The target is a CRP family transcriptional regulator from an unclassified Synechococcus.

Target sequence: MAWCISDGYVRQVTWNEDTELITLMLWGPGDLILGSQATFECRNETTTISHVSLEGHTPTDVERHEALKRQISRSMEIMRISRIRKADDRLLTMLRWLAAQFGRVNSLGHSLSLEDMNLTHQVIAELTGLTRVTVTKSLNKFKSLAQAIPMAHGDLLLPHRADTDGFRACRSVTENSRHRQGLPPGSSPHDRGAAGYTPSNS

Starting binder sequence: MSYKKDVDGIEKSADGSKTANFFIENDRGASIRATLFKDKDGDVELLKGRPRNASQADVDELVSLLKDFFAMF

All structures and binding outcomes described here are computational predictions, not measurements.

## Mutant 1: Y3R

Y3R replaces an aromatic residue in the binder's first strand with a positively charged one. The starting design has no reliable placement on the target, so no contacts can be assigned to Y3. The mutant is predicted to bind more weakly, and the start remains the running best. Its placement is also uncertain, which leaves the loss unexplained.

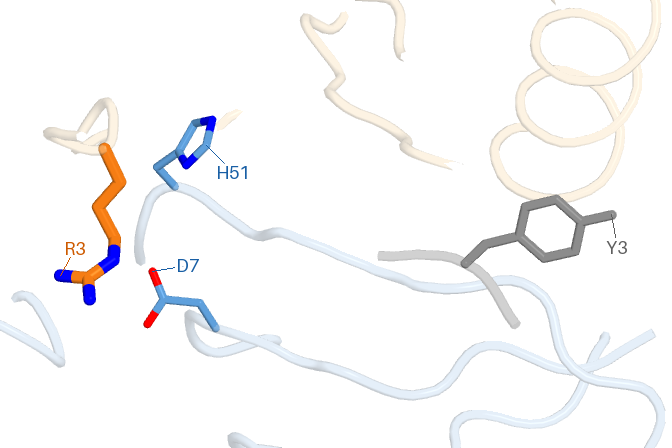
Y3R near target D7 and H51, with the old binder laid onto the new pose, the old side chain in gray, the new one in orange and target residues in blue. Dashes in these pictures mark polar contacts in a single prediction; the text follows the consensus of the predictions, so the two can differ.

## Mutant 2: F73L

F73L trades the ring of the binder's last residue, whose partners are unknown, for a smaller aliphatic side chain. Predicted binding is weaker, so F73 stays. The ring may matter, but without a dependable pose there are no contacts to support that idea.

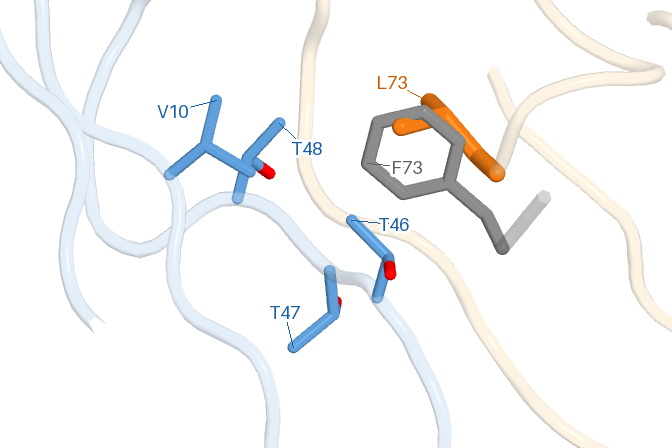
F73L with target V10, T46, T47 and T48.

## Mutant 3: L65V + F73D

L65V + F73D shortens a leucine in the binder's helix and makes the last residue acidic, again at positions with no established contacts. The pair is predicted to bind more weakly and is dropped. The binder still has no settled position, and the effects of the two mutations cannot be separated.

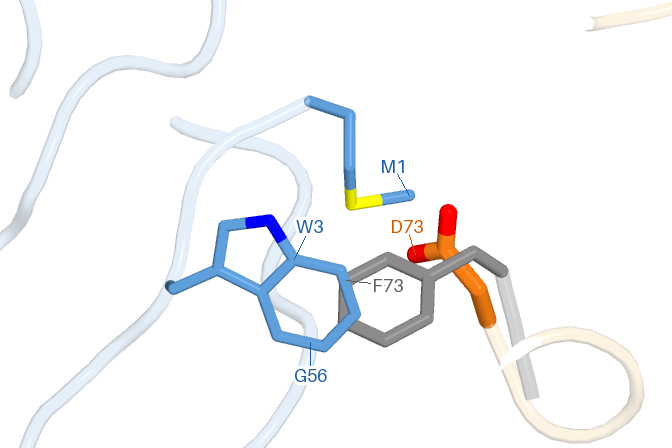
F73D near target M1, W3 and G56, with the old binder laid onto the new pose.

## Mutant 4: F69N

F69N puts a small polar amide in place of a helix phenylalanine with no known target partners. This mutant is predicted to bind more weakly than the start, which remains the running best. Losing hydrophobic surface could harm the fold or the interface, but the pose is too uncertain to tell.

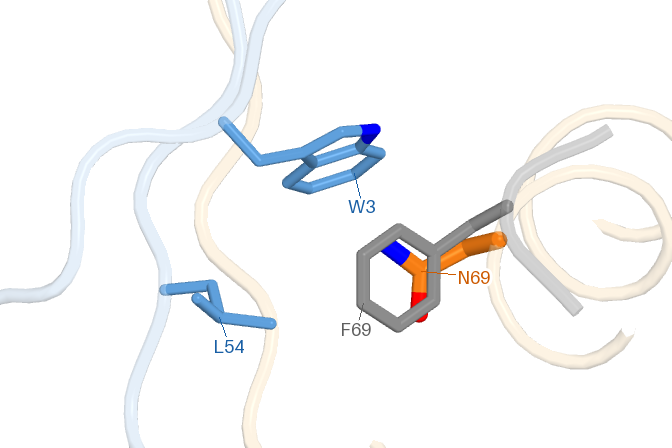
F69N with target W3 and L54.

## Mutant 5: K5W

K5W replaces a lysine in the binder's first strand, also without assignable contacts, with a large aromatic residue. The mutant is predicted to bind more tightly and becomes the running best.

A credible pose now appears. Binder W5 rests against target W3, L54 and E55, and its backbone hydrogen bonds to that of L54, as in paired β-strands. A largely nonpolar side chain probably suits the target's W3 and L54 better than a charged one does.

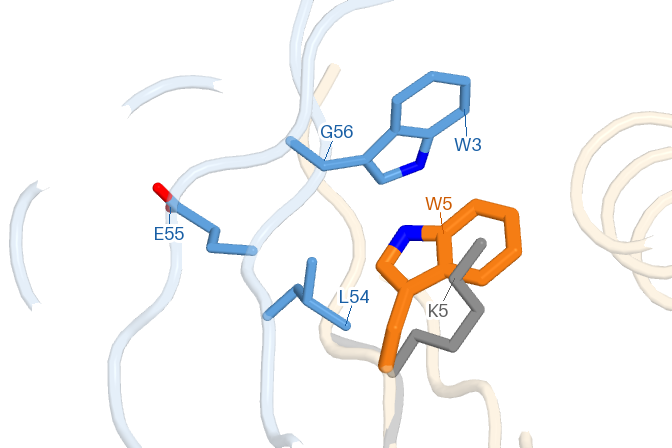
K5W near target W3, L54, E55 and G56, with the old binder laid onto the new pose.

## Mutant 6: W5M

W5M exchanges the tryptophan lying against target W3, L54 and E55 for a slimmer, flexible methionine. This mutant is predicted to bind much more tightly and takes over as the running best.

M5 keeps the contact with target W3 and the backbone bond to L54, but gives up the other packing. Binder Y3 now reaches target W3, while binder M72 leaves W3 and forms a hydrogen bond from its backbone to target T46. Taken together, lysine, tryptophan and methionine suggest that this position needs a hydrophobic side chain small enough to let its neighbours settle. A residue can touch less of the target and still improve the design.

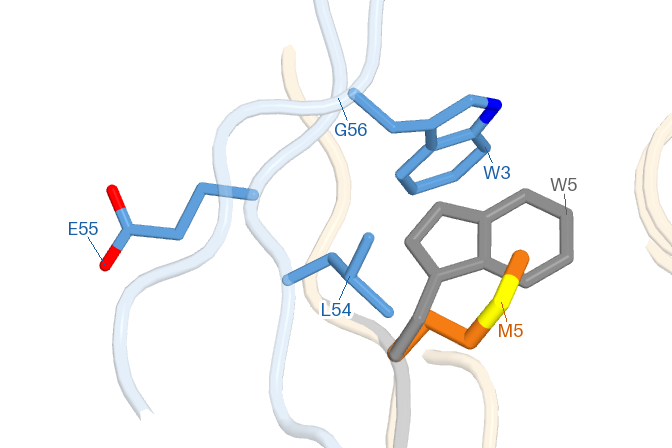
W5M with target W3, L54, E55 and G56.

## Mutant 7: L65P

L65P puts proline in the binder's helix, where leucine contacts target M1. Predicted binding is essentially unchanged, and L65 is retained. P65 loses that contact and only grazes target W3. Since proline usually disturbs helices, this tolerance suggests that the modelled interface depends little on position 65.

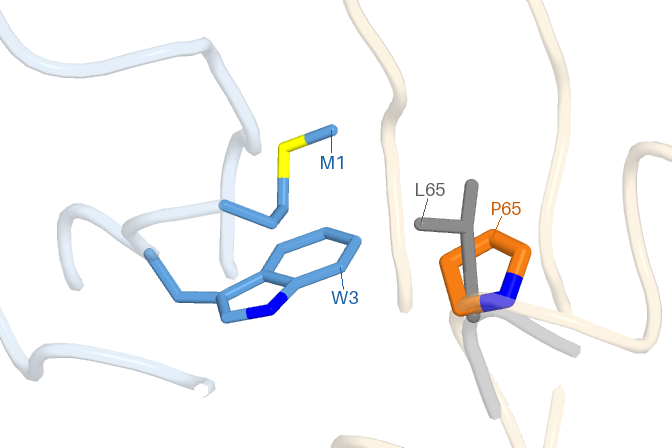
L65P with target M1 and W3.

## Mutant 8: A71V + F73W

A71V + F73W enlarges two residues near the binder's C-terminus. A71 has no lasting target contact, while F73 lies against target V10, T46 and T47. The mutant is predicted to bind about as tightly as the running best, and neither mutation is kept.

V71 stays out of the interface, and W73 adds target T48 to the old partners. Binder V7 also reaches T48, while binder M72 gains target S36 but loses I33 and its bond to T46. These gains and losses may simply cancel.

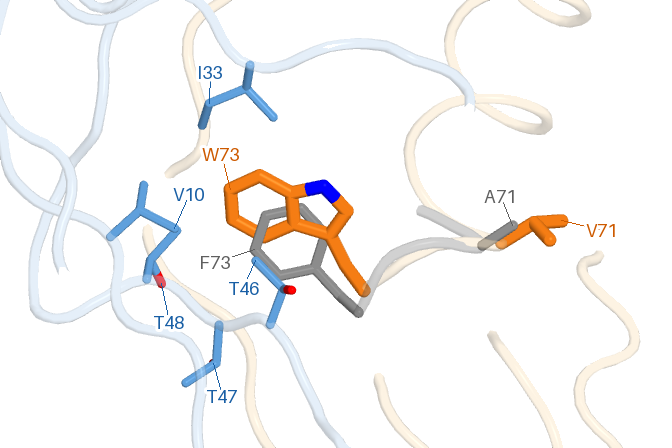
A71V + F73W with target V10, I33, T46, T47 and T48.

## Mutant 9: I10A

I10A trims a binder loop residue that only brushes target T48. Predicted binding stays about level, so the running best keeps I10. Alanine makes the same glancing contact, which implies that the rest of the isoleucine contributes little.

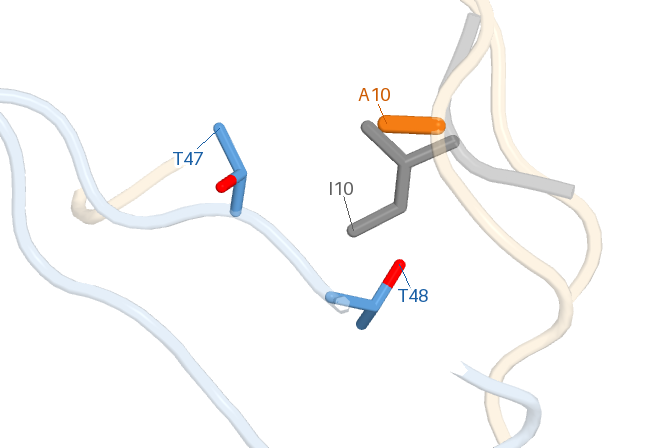
I10A with target T47 and T48.

## Mutant 10: D6L + G9K

D6L + G9K alters the binder's first strand and the loop after it. D6 contacts target H51 and hydrogen bonds to S53, whereas G9 has no consistent partner. The pair is predicted to bind more tightly, and both mutations enter the running best.

L6 lies against target H51 and S53, the backbone of K9 bonds to that of target S50, and binder V7 gains packing against target V52. A salt bridge between binder K12 and target E45 disappears, as does the contact of binder F73 with target T47. Longer strand pairing plausibly outweighs those losses, although this mutant alone cannot show which mutation is responsible.

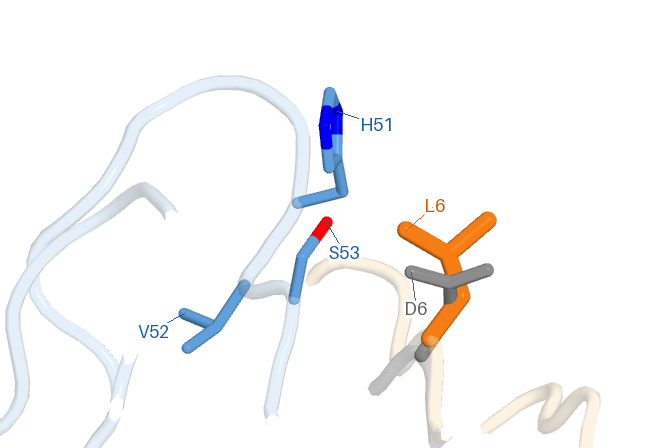
D6L with target H51, V52 and S53.

## Mutant 11: I10Y

I10Y introduces a ring and a hydroxyl at a binder loop position that now has no persistent target contact. The mutant is predicted to bind more weakly and is set aside.

Y10 hydrogen bonds to target E45 and leans on T47, and the salt bridge from binder K12 returns. However, binder L6 loses target H51, binder V7 loses its packing against V52, and binder K9 loses its backbone bond to S50. The tyrosine seems to draw the loop toward new partners at the expense of more valuable strand contacts.

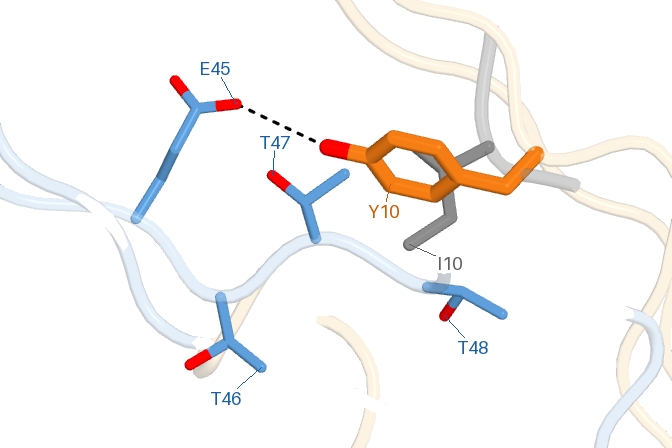
I10Y with target E45, T46, T47 and T48.

## Mutant 12: L6M

L6M swaps the leucine lying over target H51 and S53 for an unbranched side chain of similar size. There is no appreciable change in predicted binding, and L6 stays. M6 retains H51 but not S53, so packing against the serine appears dispensable.

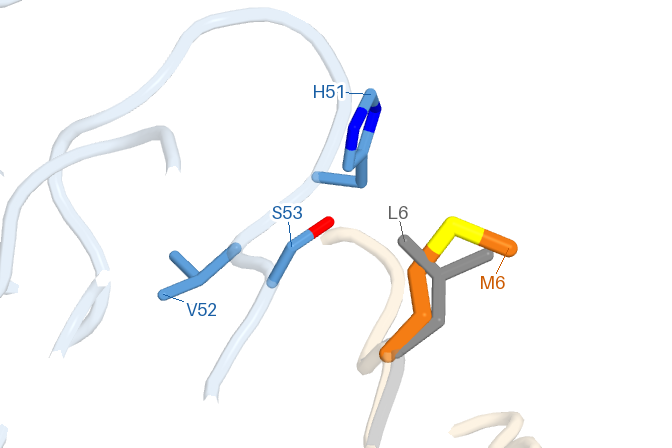
L6M with target H51, V52 and S53.

## Mutant 13: Y3T

Y3T shrinks a binder strand residue that touches target M1 and W3 and pairs through its backbone with G56. The mutant is predicted to bind about equally well, leaving the running best as it is.

T3 keeps target W3 and the G56 bond but loses M1. Elsewhere, binder I10 gains target T46 and binder L6 loses S53. Threonine is well suited to strands, and preserving the backbone pairing may matter more here than having a ring.

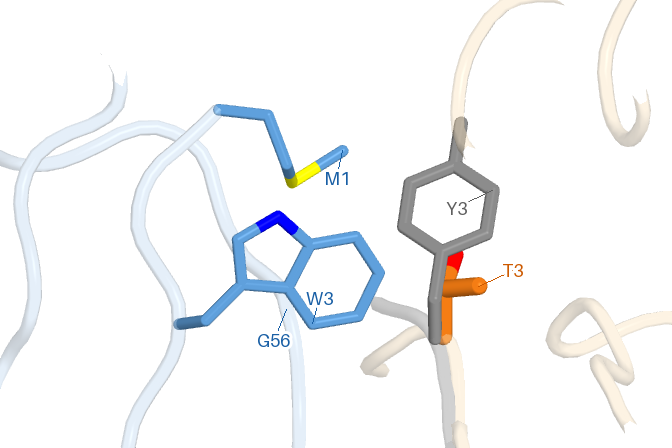
Y3T with target M1, W3 and G56.

## Mutant 14: K9G

K9G restores the original glycine where the binder's backbone bonds to target S50, leaving L6 in place. This reversion is predicted to bind more weakly, so K9 is kept.

G9 loses the S50 bond and only skims target H51. Binder L6 and V7 lose their packing against target H51 and V52, while binder K12 regains E45 and binder F73 regains T47. This isolates a contribution from K9, at least alongside L6. Because the S50 bond uses the backbone, lysine may help by being less flexible there than glycine, rather than through its charge.

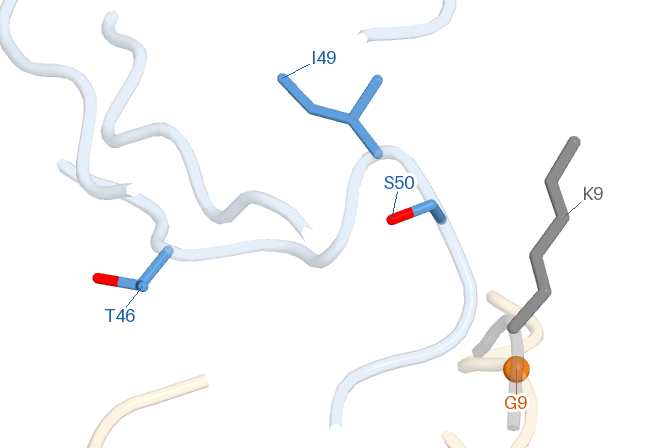
K9G with target T46, I49 and S50.

## Mutant 15: M1P

M1P changes the binder's first residue, which lightly touches target G56 and H57. Predicted binding is much the same, and the mutation is not carried forward. P1 makes similarly faint contacts that extend to target T58, and binder Y3 adds packing against target G56. The terminus is probably too peripheral to matter much.

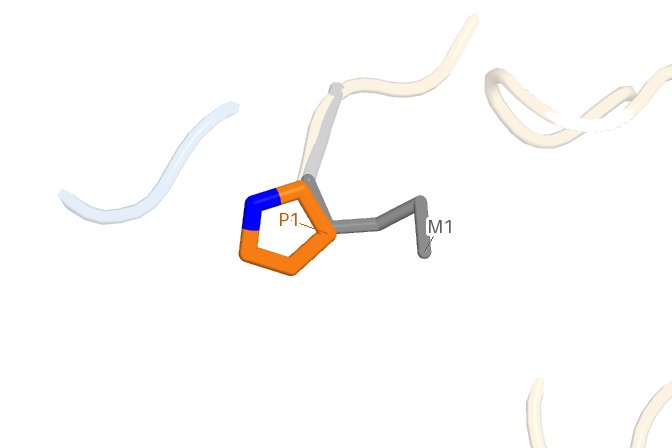
M1P, with no target residue close enough to be drawn.

## Mutant 16: F69P

F69P puts proline in the binder's helix, where phenylalanine contacts target W3 and L54. The mutant is predicted to bind far more weakly and is discarded.

P69 hardly reaches target W3. Binder M72 loses target I33, binder F73 loses V10, and binder L6 loses H51. New contacts, from binder M5 to target L54 and from binder V7 and D8 to target T48, do not compensate. Proline probably both removes a hydrophobic anchor and distorts the end of the helix. The weaker prediction for F69N is consistent with a role for the ring itself.

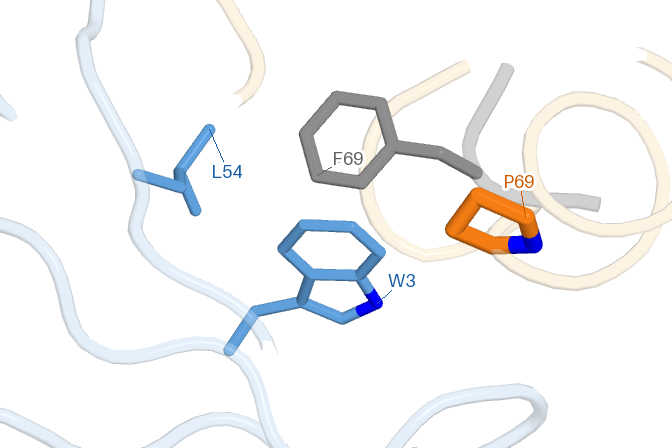
F69P with target W3 and L54.

## What the predictions favor

The best design overall is mutant 10, which carries K5M + D6L + G9K relative to the start. It is predicted to bind much more tightly than the starting design, with a confidently modelled interface.

Final binder sequence: MSYKMLVDKIEKSADGSKTANFFIENDRGASIRATLFKDKDGDVELLKGRPRNASQADVDELVSLLKDFFAMF

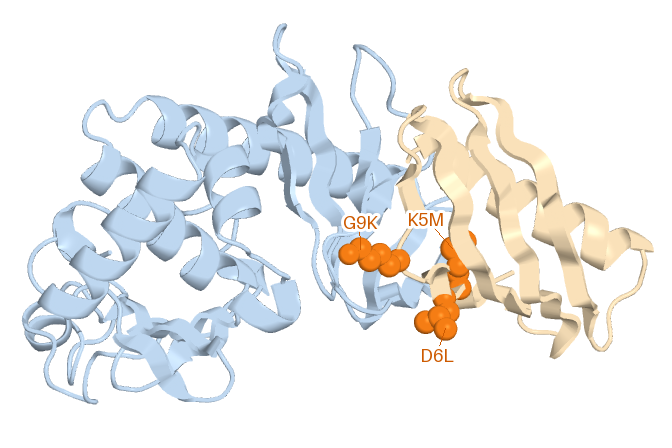
The final complex, with the target in pale blue, the binder in pale orange and the side chains that differ from the start as orange spheres.

The predictions favor a binder that lays a strand along target residues 50 to 56. Binder positions 3, 5, 7 and 9 form backbone hydrogen bonds with target G56, L54, V52 and S50, respectively. Position 5 does best with a flexible hydrophobic side chain against target W3: methionine outperforms tryptophan, which outperforms lysine. Position 3 accepts tyrosine or threonine, position 6 accepts leucine or methionine over target H51, and valine at 7 sits against target V52. Position 9 favors lysine over glycine, probably to steady the backbone.

The binder's helix and C-terminus supply a hydrophobic surface beside this pairing. F69 covers target W3 and L54, M72 meets target I33 and G35, and F73 lies against target V10 and T46. Aromatic residues look preferable at 69 and 73, while binder positions 1 and 65 tolerate even proline.

The changes to avoid are proline or a small polar residue at 69, lysine at 5, glycine at 9 and tyrosine at 10. New contacts around target E45 and T47, including a salt bridge, are not favored when they come at the cost of the strand pairing.